# A helical minibinder on the strands and loops of a DUF2147 protein

The binder covered a patch of strands and adjoining loops on a DUF2147 domain-containing protein from Hyphomicrobiales, where aromatic side chains lay alongside prolines, small polar residues and glutamates.

Target sequence: MHRLAIFAVIAAFIMQATPSWAAGRDPWVGEYGINCPKAQCRIEITHTRGKNYHLRFVAADRMNAAKVLCKADIPMVRGRLEFTPSEQYDDGLSGSYKSDPLVWAIRTVVDGSIQFFVNNTKCGRFNMMGEYAPIGD

Starting binder, 90 residues: MSRRERRERLREEVRRILEKDRKWFEEIAKDKDGKKAYEALQKTAETGDAEDLMNFFEDANNYYKKHGSKPAYMLLALFALLIVKAASDA

The two are predicted to dock like this:
């Protein structure tokens, strides 16, 4: 009885573990969160057209998500990131923001987290650089 | 990870990149602003110090501001990659 119940649970888990992310949907599109001081911070990535994407950073009040403290809108292009002729990532996002000629993002395939790099430019008092975890529905 | 281990990892990564793309860096160094960035990165390969890596960024940024070339843009991207690699846990 316990052995059959164990097998049934494992089989059900495997069937239930066929997540929506396994389908052919866009792996970049979604909302991602990061801990930030005295606020709730997130990025939202949307697909615009072709290789064009949009990254929105939002820092909102810790107690009221509707109270936006800072917002940045960054057009991004999906493609190969070239760091040197020999150092490349095949699938990333890149763009620019204000005085930063380079912002970029790399997605971790295993857990879908986003490493976002912004060197000099903040959103108000908020540093946007960091590793953002997917926010579930 | 200790500060010493992080420094050694940065040294190793920078040395590997400089050796693998030596001809590309030498071409960059034909320009006086590109040369400053190259020399700062070479210093980082010797020391692994965050200050030397920041000097590389300053020189790469100056090179990009003056020329706006693809190699200069790539040096800025390389700085970002090295920051990420140096911050990763072993």
């Amino acid at each position: 009885m316990h052995r059959l119940a164990i097998f049934a649970v494992i089989a059900a888990f495997i069937m239930q573990a066929t997540p929506s992310w396994a389908a052919g949907r866009d792996p970049w599109v979604g909302e991602y969160g990061i801990n930030c001081p005295k606020a709730q911070c997130r990025i939202e990535i949307t697909h615009t057209r072709g290789k064009n994407y949009h990254l929105r950073f939002v820092a909102a009040d810790r107690m009221n998500a509707a109270k936006v403290l800072c917002k940045a809108d960054i057009p991004m292009v999906r493609g190969r990131l070239e760091f040197t002729p020999s150092e490349q990532y095949d699938d990333g996002l890149s763009g620019s923001y204000k005085s930063d000629p380079l912002v970029w993002a790399i997605r971790t395939v295993v857990d879908g987290s986003i490493q976002f790099f912004v060197n000099n430019t903040k959103c108000g008092r908020f540093n946007m650089m960091g590793e953002y975890a997917p926010i579930g529905d | 990870m200790s500060r010493r281990e992080r420094r050694e990892r940065l040294r190793e990564e920078v040395r590997r990149i400089l050796e693998k793309d030596r001809k590309w860096f030498e071409e960059i160094a034909k320009d006086k602003d590109g040369k400053k960035a190259y020399e700062a990165l070479q210093k980082t390969a010797e020391t692994g110090d965050a200050e030397d890596l920041m000097n590389f960024f300053e020189d790469a940024n100056n090179y990009y501001k003056k020329h706006g070339s693809k190699p200069a843009y790539m040096l800025l991207a390389l700085f970002a990659l090295l920051i990420v690699k140096a911050a990763s846990d072993a």

Every structure and outcome described here was computed rather than measured.

At the start, binder helix 4 ran across target Phe83, Leu102, Trp104 and Phe117. Helix 1 covered the more polar target stretch from Thr84 to Glu87, and helix 3 reached the target loops at Pro101 and Asn119.

## Helix 4 and the aromatic patch

Trial 1 introduced p.Leu76Tyr, which honestly looked like a wash in the prediction. Binder Leu76 had only grazed target Pro101 and Leu102. The tyrosine rested against both, reached Asn119, and hydrogen-bonded to Asp100 and Asn120. However, binder Ile83 lost target Phe117 and binder Val84 lost target Gln115, perhaps cancelling the gain. Leucine stayed.

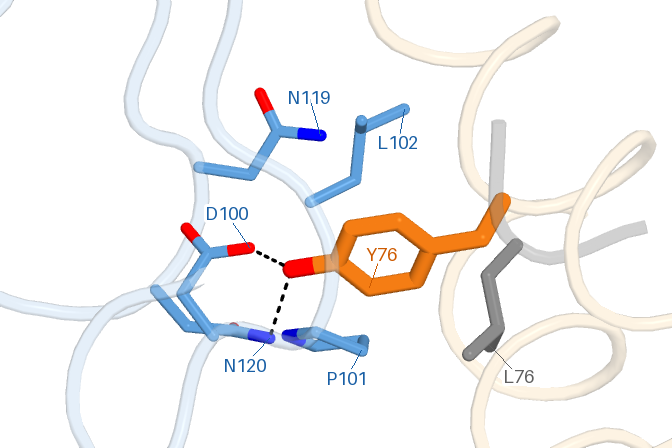
The p.Leu76Tyr site, with the old side chain gray, the new one orange, and target Asp100, Pro101, Leu102, Asn119 and Asn120 blue. Throughout, dashed lines are the polar contacts of just the one model drawn; the text follows the consensus of the predictions, so the two can differ.

In trial 2, the binder carrying p.Val84Phe was computed to bind comparably to the starting design. The ring kept valine's contacts with target Trp104 and Gln115 and added Phe117, while binder Glu13 came near the like charge of target Glu87. The extra aromatic contact brought no net benefit, and the edit was set aside.

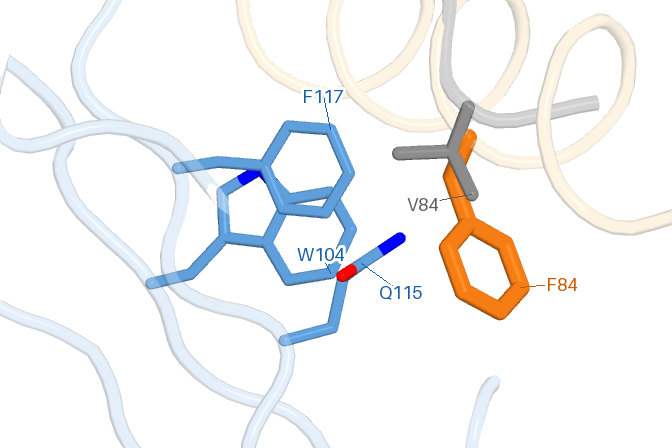
The p.Val84Phe edit beside target Trp104, Gln115 and Phe117.

The binder bearing p.Ala80Gly, in trial 3, was predicted to engage the target far more tightly than the starting design. Alanine's methyl group had pressed against target Trp104 and Phe117. Glycine hardly met them, and binder Ile83 gained contact with target Met129. Glycine usually costs helix stability, but here removing the methyl may have let the helix settle better over the bulky rings. This became the working design.

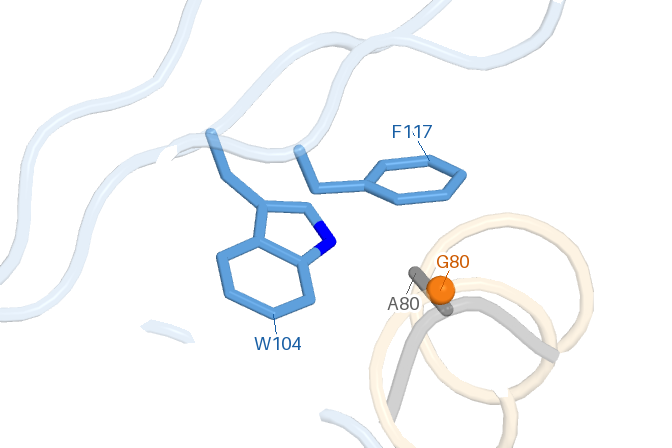
The p.Ala80Gly edit opposite target Trp104 and Phe117.

Trial 4 repeated p.Val84Phe, now alongside Gly80, and predicted affinity was higher than the working design's. Beyond valine's partners, target Trp104 and Gln115, the ring reached Phe116, Phe117 and Gly130. A backbone hydrogen bond also appeared from binder Ala77 to target Trp104. Since the same edit had been neutral beside Ala80, the glycine one turn away probably allowed the ring to seat more fully. Phe84 was carried forward.

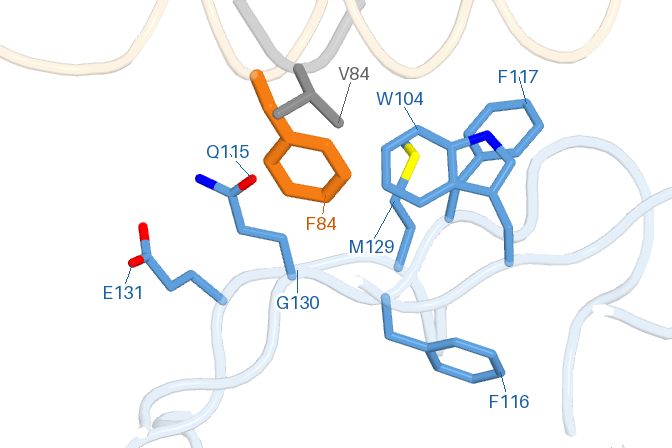
The p.Val84Phe edit among target Trp104, Gln115, Phe116, Phe117 and Gly130.

## Around the target's prolines

With p.Leu76Phe in trial 5, the modelled association seemed to deteriorate. Leucine had brushed target Pro101, Leu102 and Phe117, whereas phenylalanine leaned on Pro101 alone, and binder Leu81 picked up target Tyr89. These contacts did not clearly explain the decline, but neither aromatic tried here had helped. Leu76 remained.

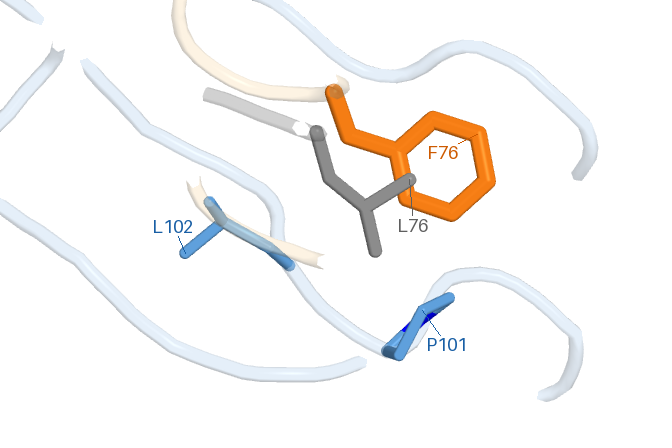
The p.Leu76Phe edit near target Pro101 and Leu102.

Trial 6, p.Trp24Tyr on helix 1, was predicted to be a strongly affinity-reducing change. Either ring lay against target Thr84 and Pro85, and the differences appeared elsewhere. Binder Lys70 lost its salt bridge to target Glu82, and binder Met74 left Glu82 and Thr84, although binder Tyr73 gained target Pro101. The larger indole may have helped hold the beginning of helix 4 in place, and it was retained.

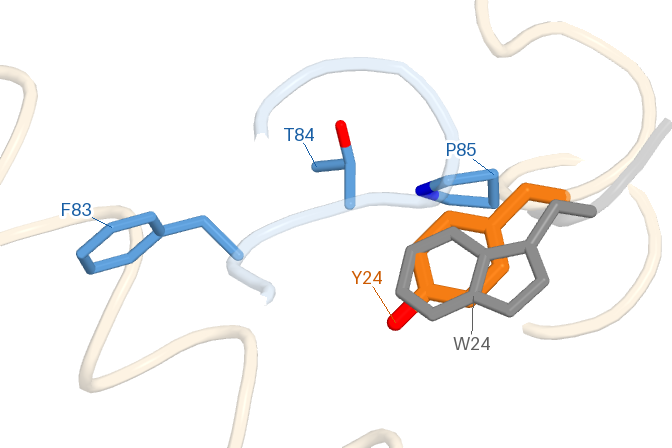
The p.Trp24Tyr edit with target Phe83, Thr84 and Pro85.

## Binder position 84 and the strands beneath it

In trial 7, p.Phe84Ser frankly looked like a large step backward in predicted binding. Of the ring's target partners, serine kept only Gln115. The binder's Ala77 hydrogen bond disappeared, and its Glu13 approached target Glu87. A small hydroxyl side chain presumably left the aromatic surface poorly covered, and the edit was dropped.

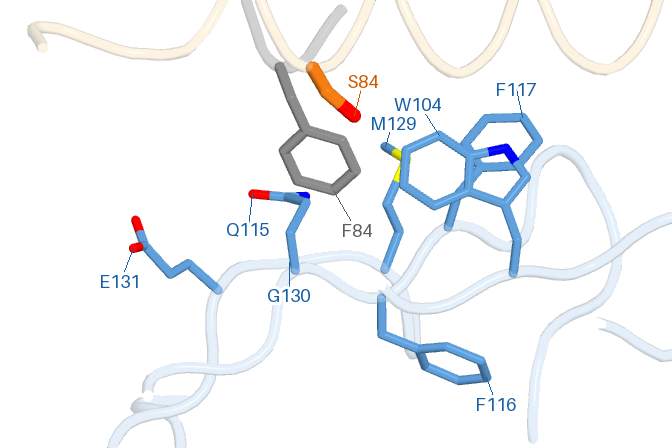
The p.Phe84Ser edit with target Trp104, Gln115, Phe116, Phe117 and Gly130.

Computationally, the binder carrying p.Phe84Glu in trial 8 bound much less favorably than the working design. Glutamate exchanged all the ring's contacts for target Ile106, and binder Ala77 again lost its hydrogen bond. A carboxylate is costly to bury against nonpolar groups, which may explain its leaving the site. Phe84 stayed.

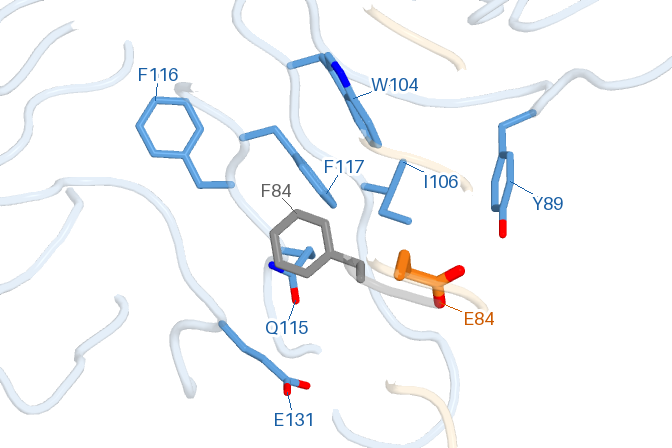
The p.Phe84Glu edit near target Tyr89, Trp104, Ile106 and Phe117.

In trial 9, the binder bearing p.Phe84His was modelled as engaging the target far less tightly. Histidine also left the phenylalanine's partners for target Ile106, the binder shifted on the target, and its Ala77 hydrogen bond was lost. A smaller, more polar ring apparently could not stand in for phenylalanine, so the working design was unchanged.

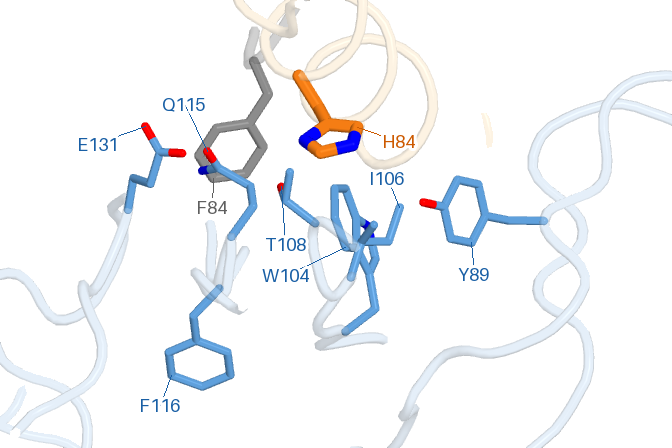
The p.Phe84His edit near target Tyr89, Trp104, Ile106 and Gln115.

## Facing target Phe83 and Thr84

Trial 10 made p.Leu78Val, and predicted affinity was much lower than the working design's. Leucine had spanned target Phe83 and Thr84, while valine reached only Phe83, and neighboring binder Ala77 lost its hydrogen bond to target Trp104. Shorter reach and branching close to the backbone, which helices tolerate poorly, may both have mattered. Leucine was kept.

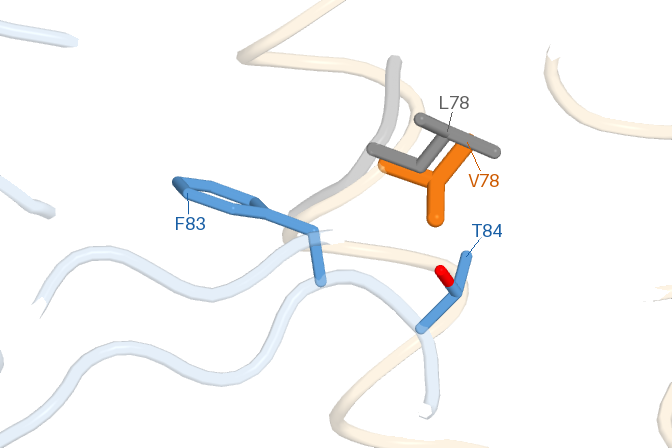
The p.Leu78Val edit beside target Phe83 and Thr84.

With p.Phe25Arg in trial 11, the predicted association deteriorated sharply. Binder Phe25 had only skimmed target Thr84, and the variant could not be placed reliably, leaving no new contacts to interpret. The phenylalanine may have supported the binder's own helix packing, a job ill suited to charged arginine. The edit was discarded.

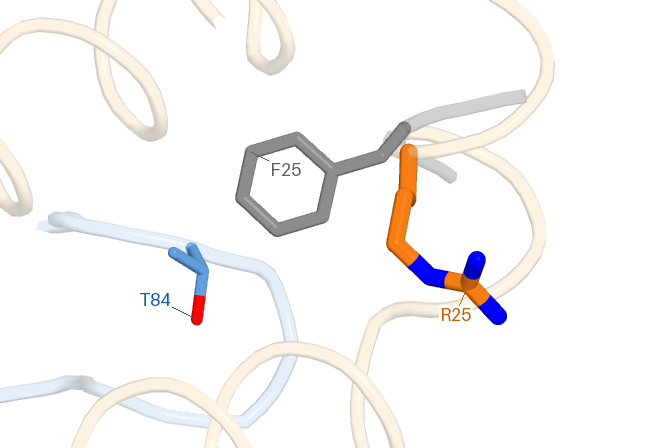
The p.Phe25Arg variant laid onto the working design's pose, near target Thr84.

## Over target Trp104 and Phe117

In trial 12, p.Phe84Leu was computed to reduce affinity greatly. Leucine held target Trp104 and Gln115 but gave up Phe116, Phe117 and Gly130. Binder Ala77 kept its hydrogen bond, so that bond and a hydrophobic side chain were apparently not enough without the broad, flat ring. Phe84 remained.

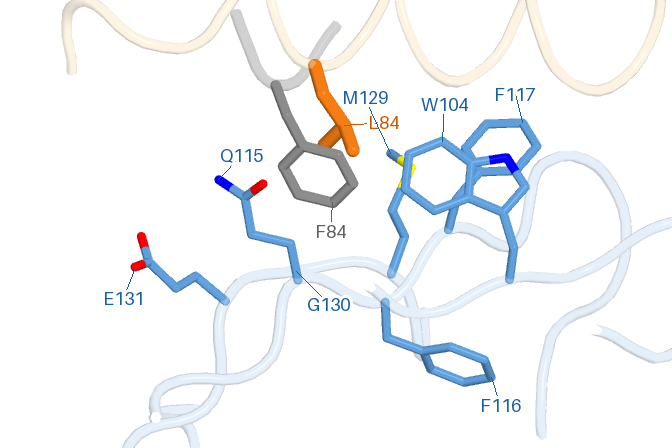
The p.Phe84Leu edit among target Trp104, Gln115, Phe116, Phe117 and Gly130.

Trial 13, p.Gly80Met, looked like a big step backward in the prediction. Methionine lay against target Trp104 and Phe117, which glycine had scarcely touched, but its neighbors lost out. Binder Ala77 gave up its hydrogen bond, Phe79 came off target Phe117, and Phe84 came off target Gly130. Binder Glu13 also neared target Glu87. As with alanine, a side chain here seemed to prop the helix away, and glycine stayed.

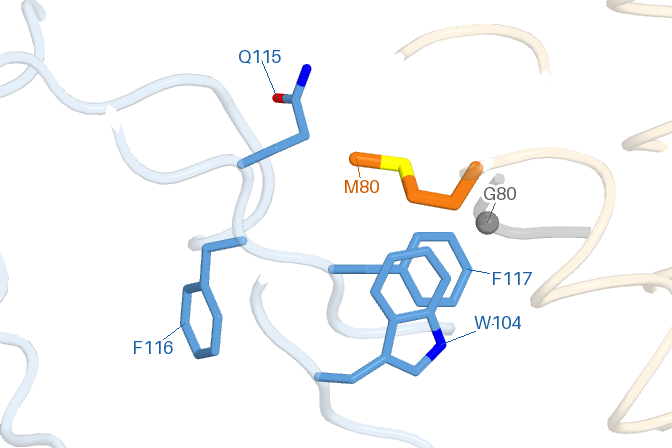
The p.Gly80Met edit opposite target Trp104, Gln115, Phe116 and Phe117.

## Along target Phe83 to Glu87

In trial 14, the binder carrying p.Leu78Thr was computed to bind far less favorably than the working design. Threonine kept contact with target Thr84 and replaced leucine's packing against Phe83 with a hydrogen bond to that residue's backbone. Binder Ala77 lost its own hydrogen bond. Threonine shares valine's short, branched shape, and the new polar contact evidently did not compensate. Leu78 was retained.

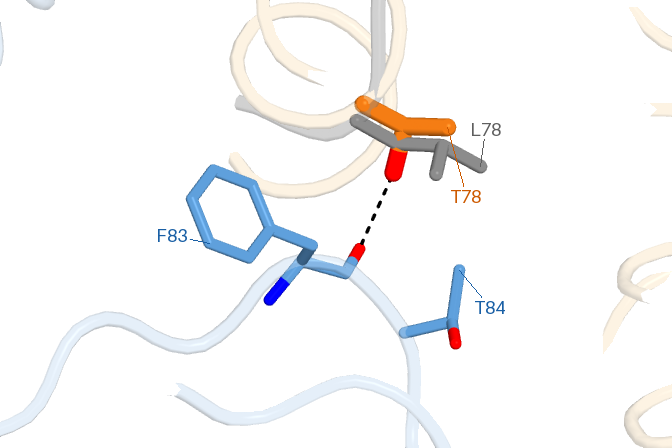
The p.Leu78Thr edit beside target Phe83 and Thr84.

The binder bearing p.Lys20Asn, in trial 15, was expected to engage the target about as tightly as the working design. Lysine had rested on target Ser86, which the shorter asparagine hardly reached, suggesting that this contact contributed little. The working design kept Lys20.

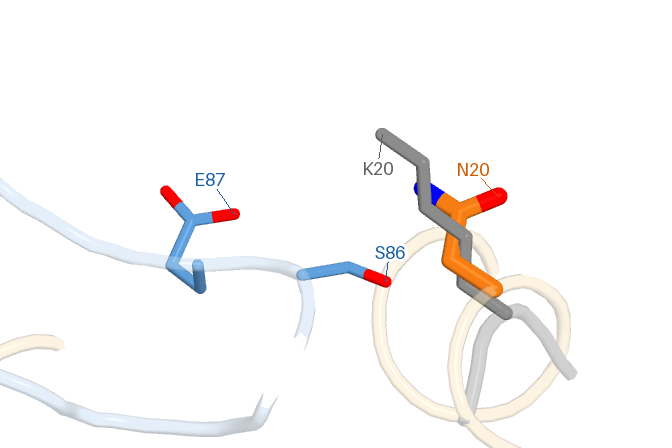
The p.Lys20Asn edit near target Ser86 and Glu87.

## Helix 3 and the target's Pro101 loop

Trial 16 introduced p.Asn61Leu, and predicted affinity was higher than the working design's. Asparagine had made no consistent contact with the target, whereas leucine settled against Pro101, which binder Tyr64 also touched. An aliphatic side chain suits proline's nonpolar ring and probably extended the buried surface. The edit was kept.

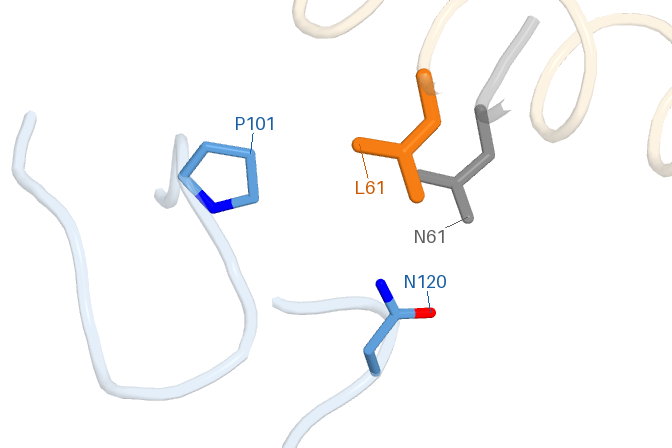
The p.Asn61Leu edit near target Pro101 and Asn120.

## The interface as a whole

The best design overall was p.Asn61Leu/p.Ala80Gly/p.Val84Phe, predicted to bind far better than the start, with a confidently modelled interface.

Its sequence: MSRRERRERLREEVRRILEKDRKWFEEIAKDKDGKKAYEALQKTAETGDAEDLMNFFEDALNYYKKHGSKPAYMLLALFGLLIFKAASDA

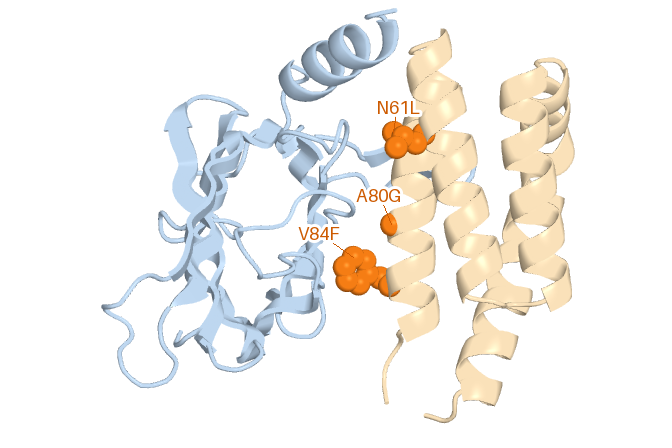
The whole complex, with the target pale blue, the binder pale orange, and the changes p.Asn61Leu/p.Ala80Gly/p.Val84Phe as orange spheres.

The predictions favored a binder whose helix 4 fitted closely over target Trp104 and Phe117, with glycine at binder position 80 and, given that glycine, phenylalanine at 84. They also favored leucine at 78 across target Phe83 and Thr84, leucine at 61 against target Pro101, and keeping Trp24 and Phe25 on helix 1.

Polar contacts flanked this core. Binder Asp21 hydrogen-bonded to target Thr84 and Ser86, and binder Arg16 and Lys70 formed salt bridges with target Glu87 and Glu82, respectively, though no edit tested these positions. Binder position 20 tolerated asparagine, while aromatics at 76 offered no gain.

By these predictions, a binder for this surface should avoid added bulk at 80, short branched residues at 78, tyrosine at 24, arginine at 25, and polar, charged or aliphatic replacements for the ring at 84.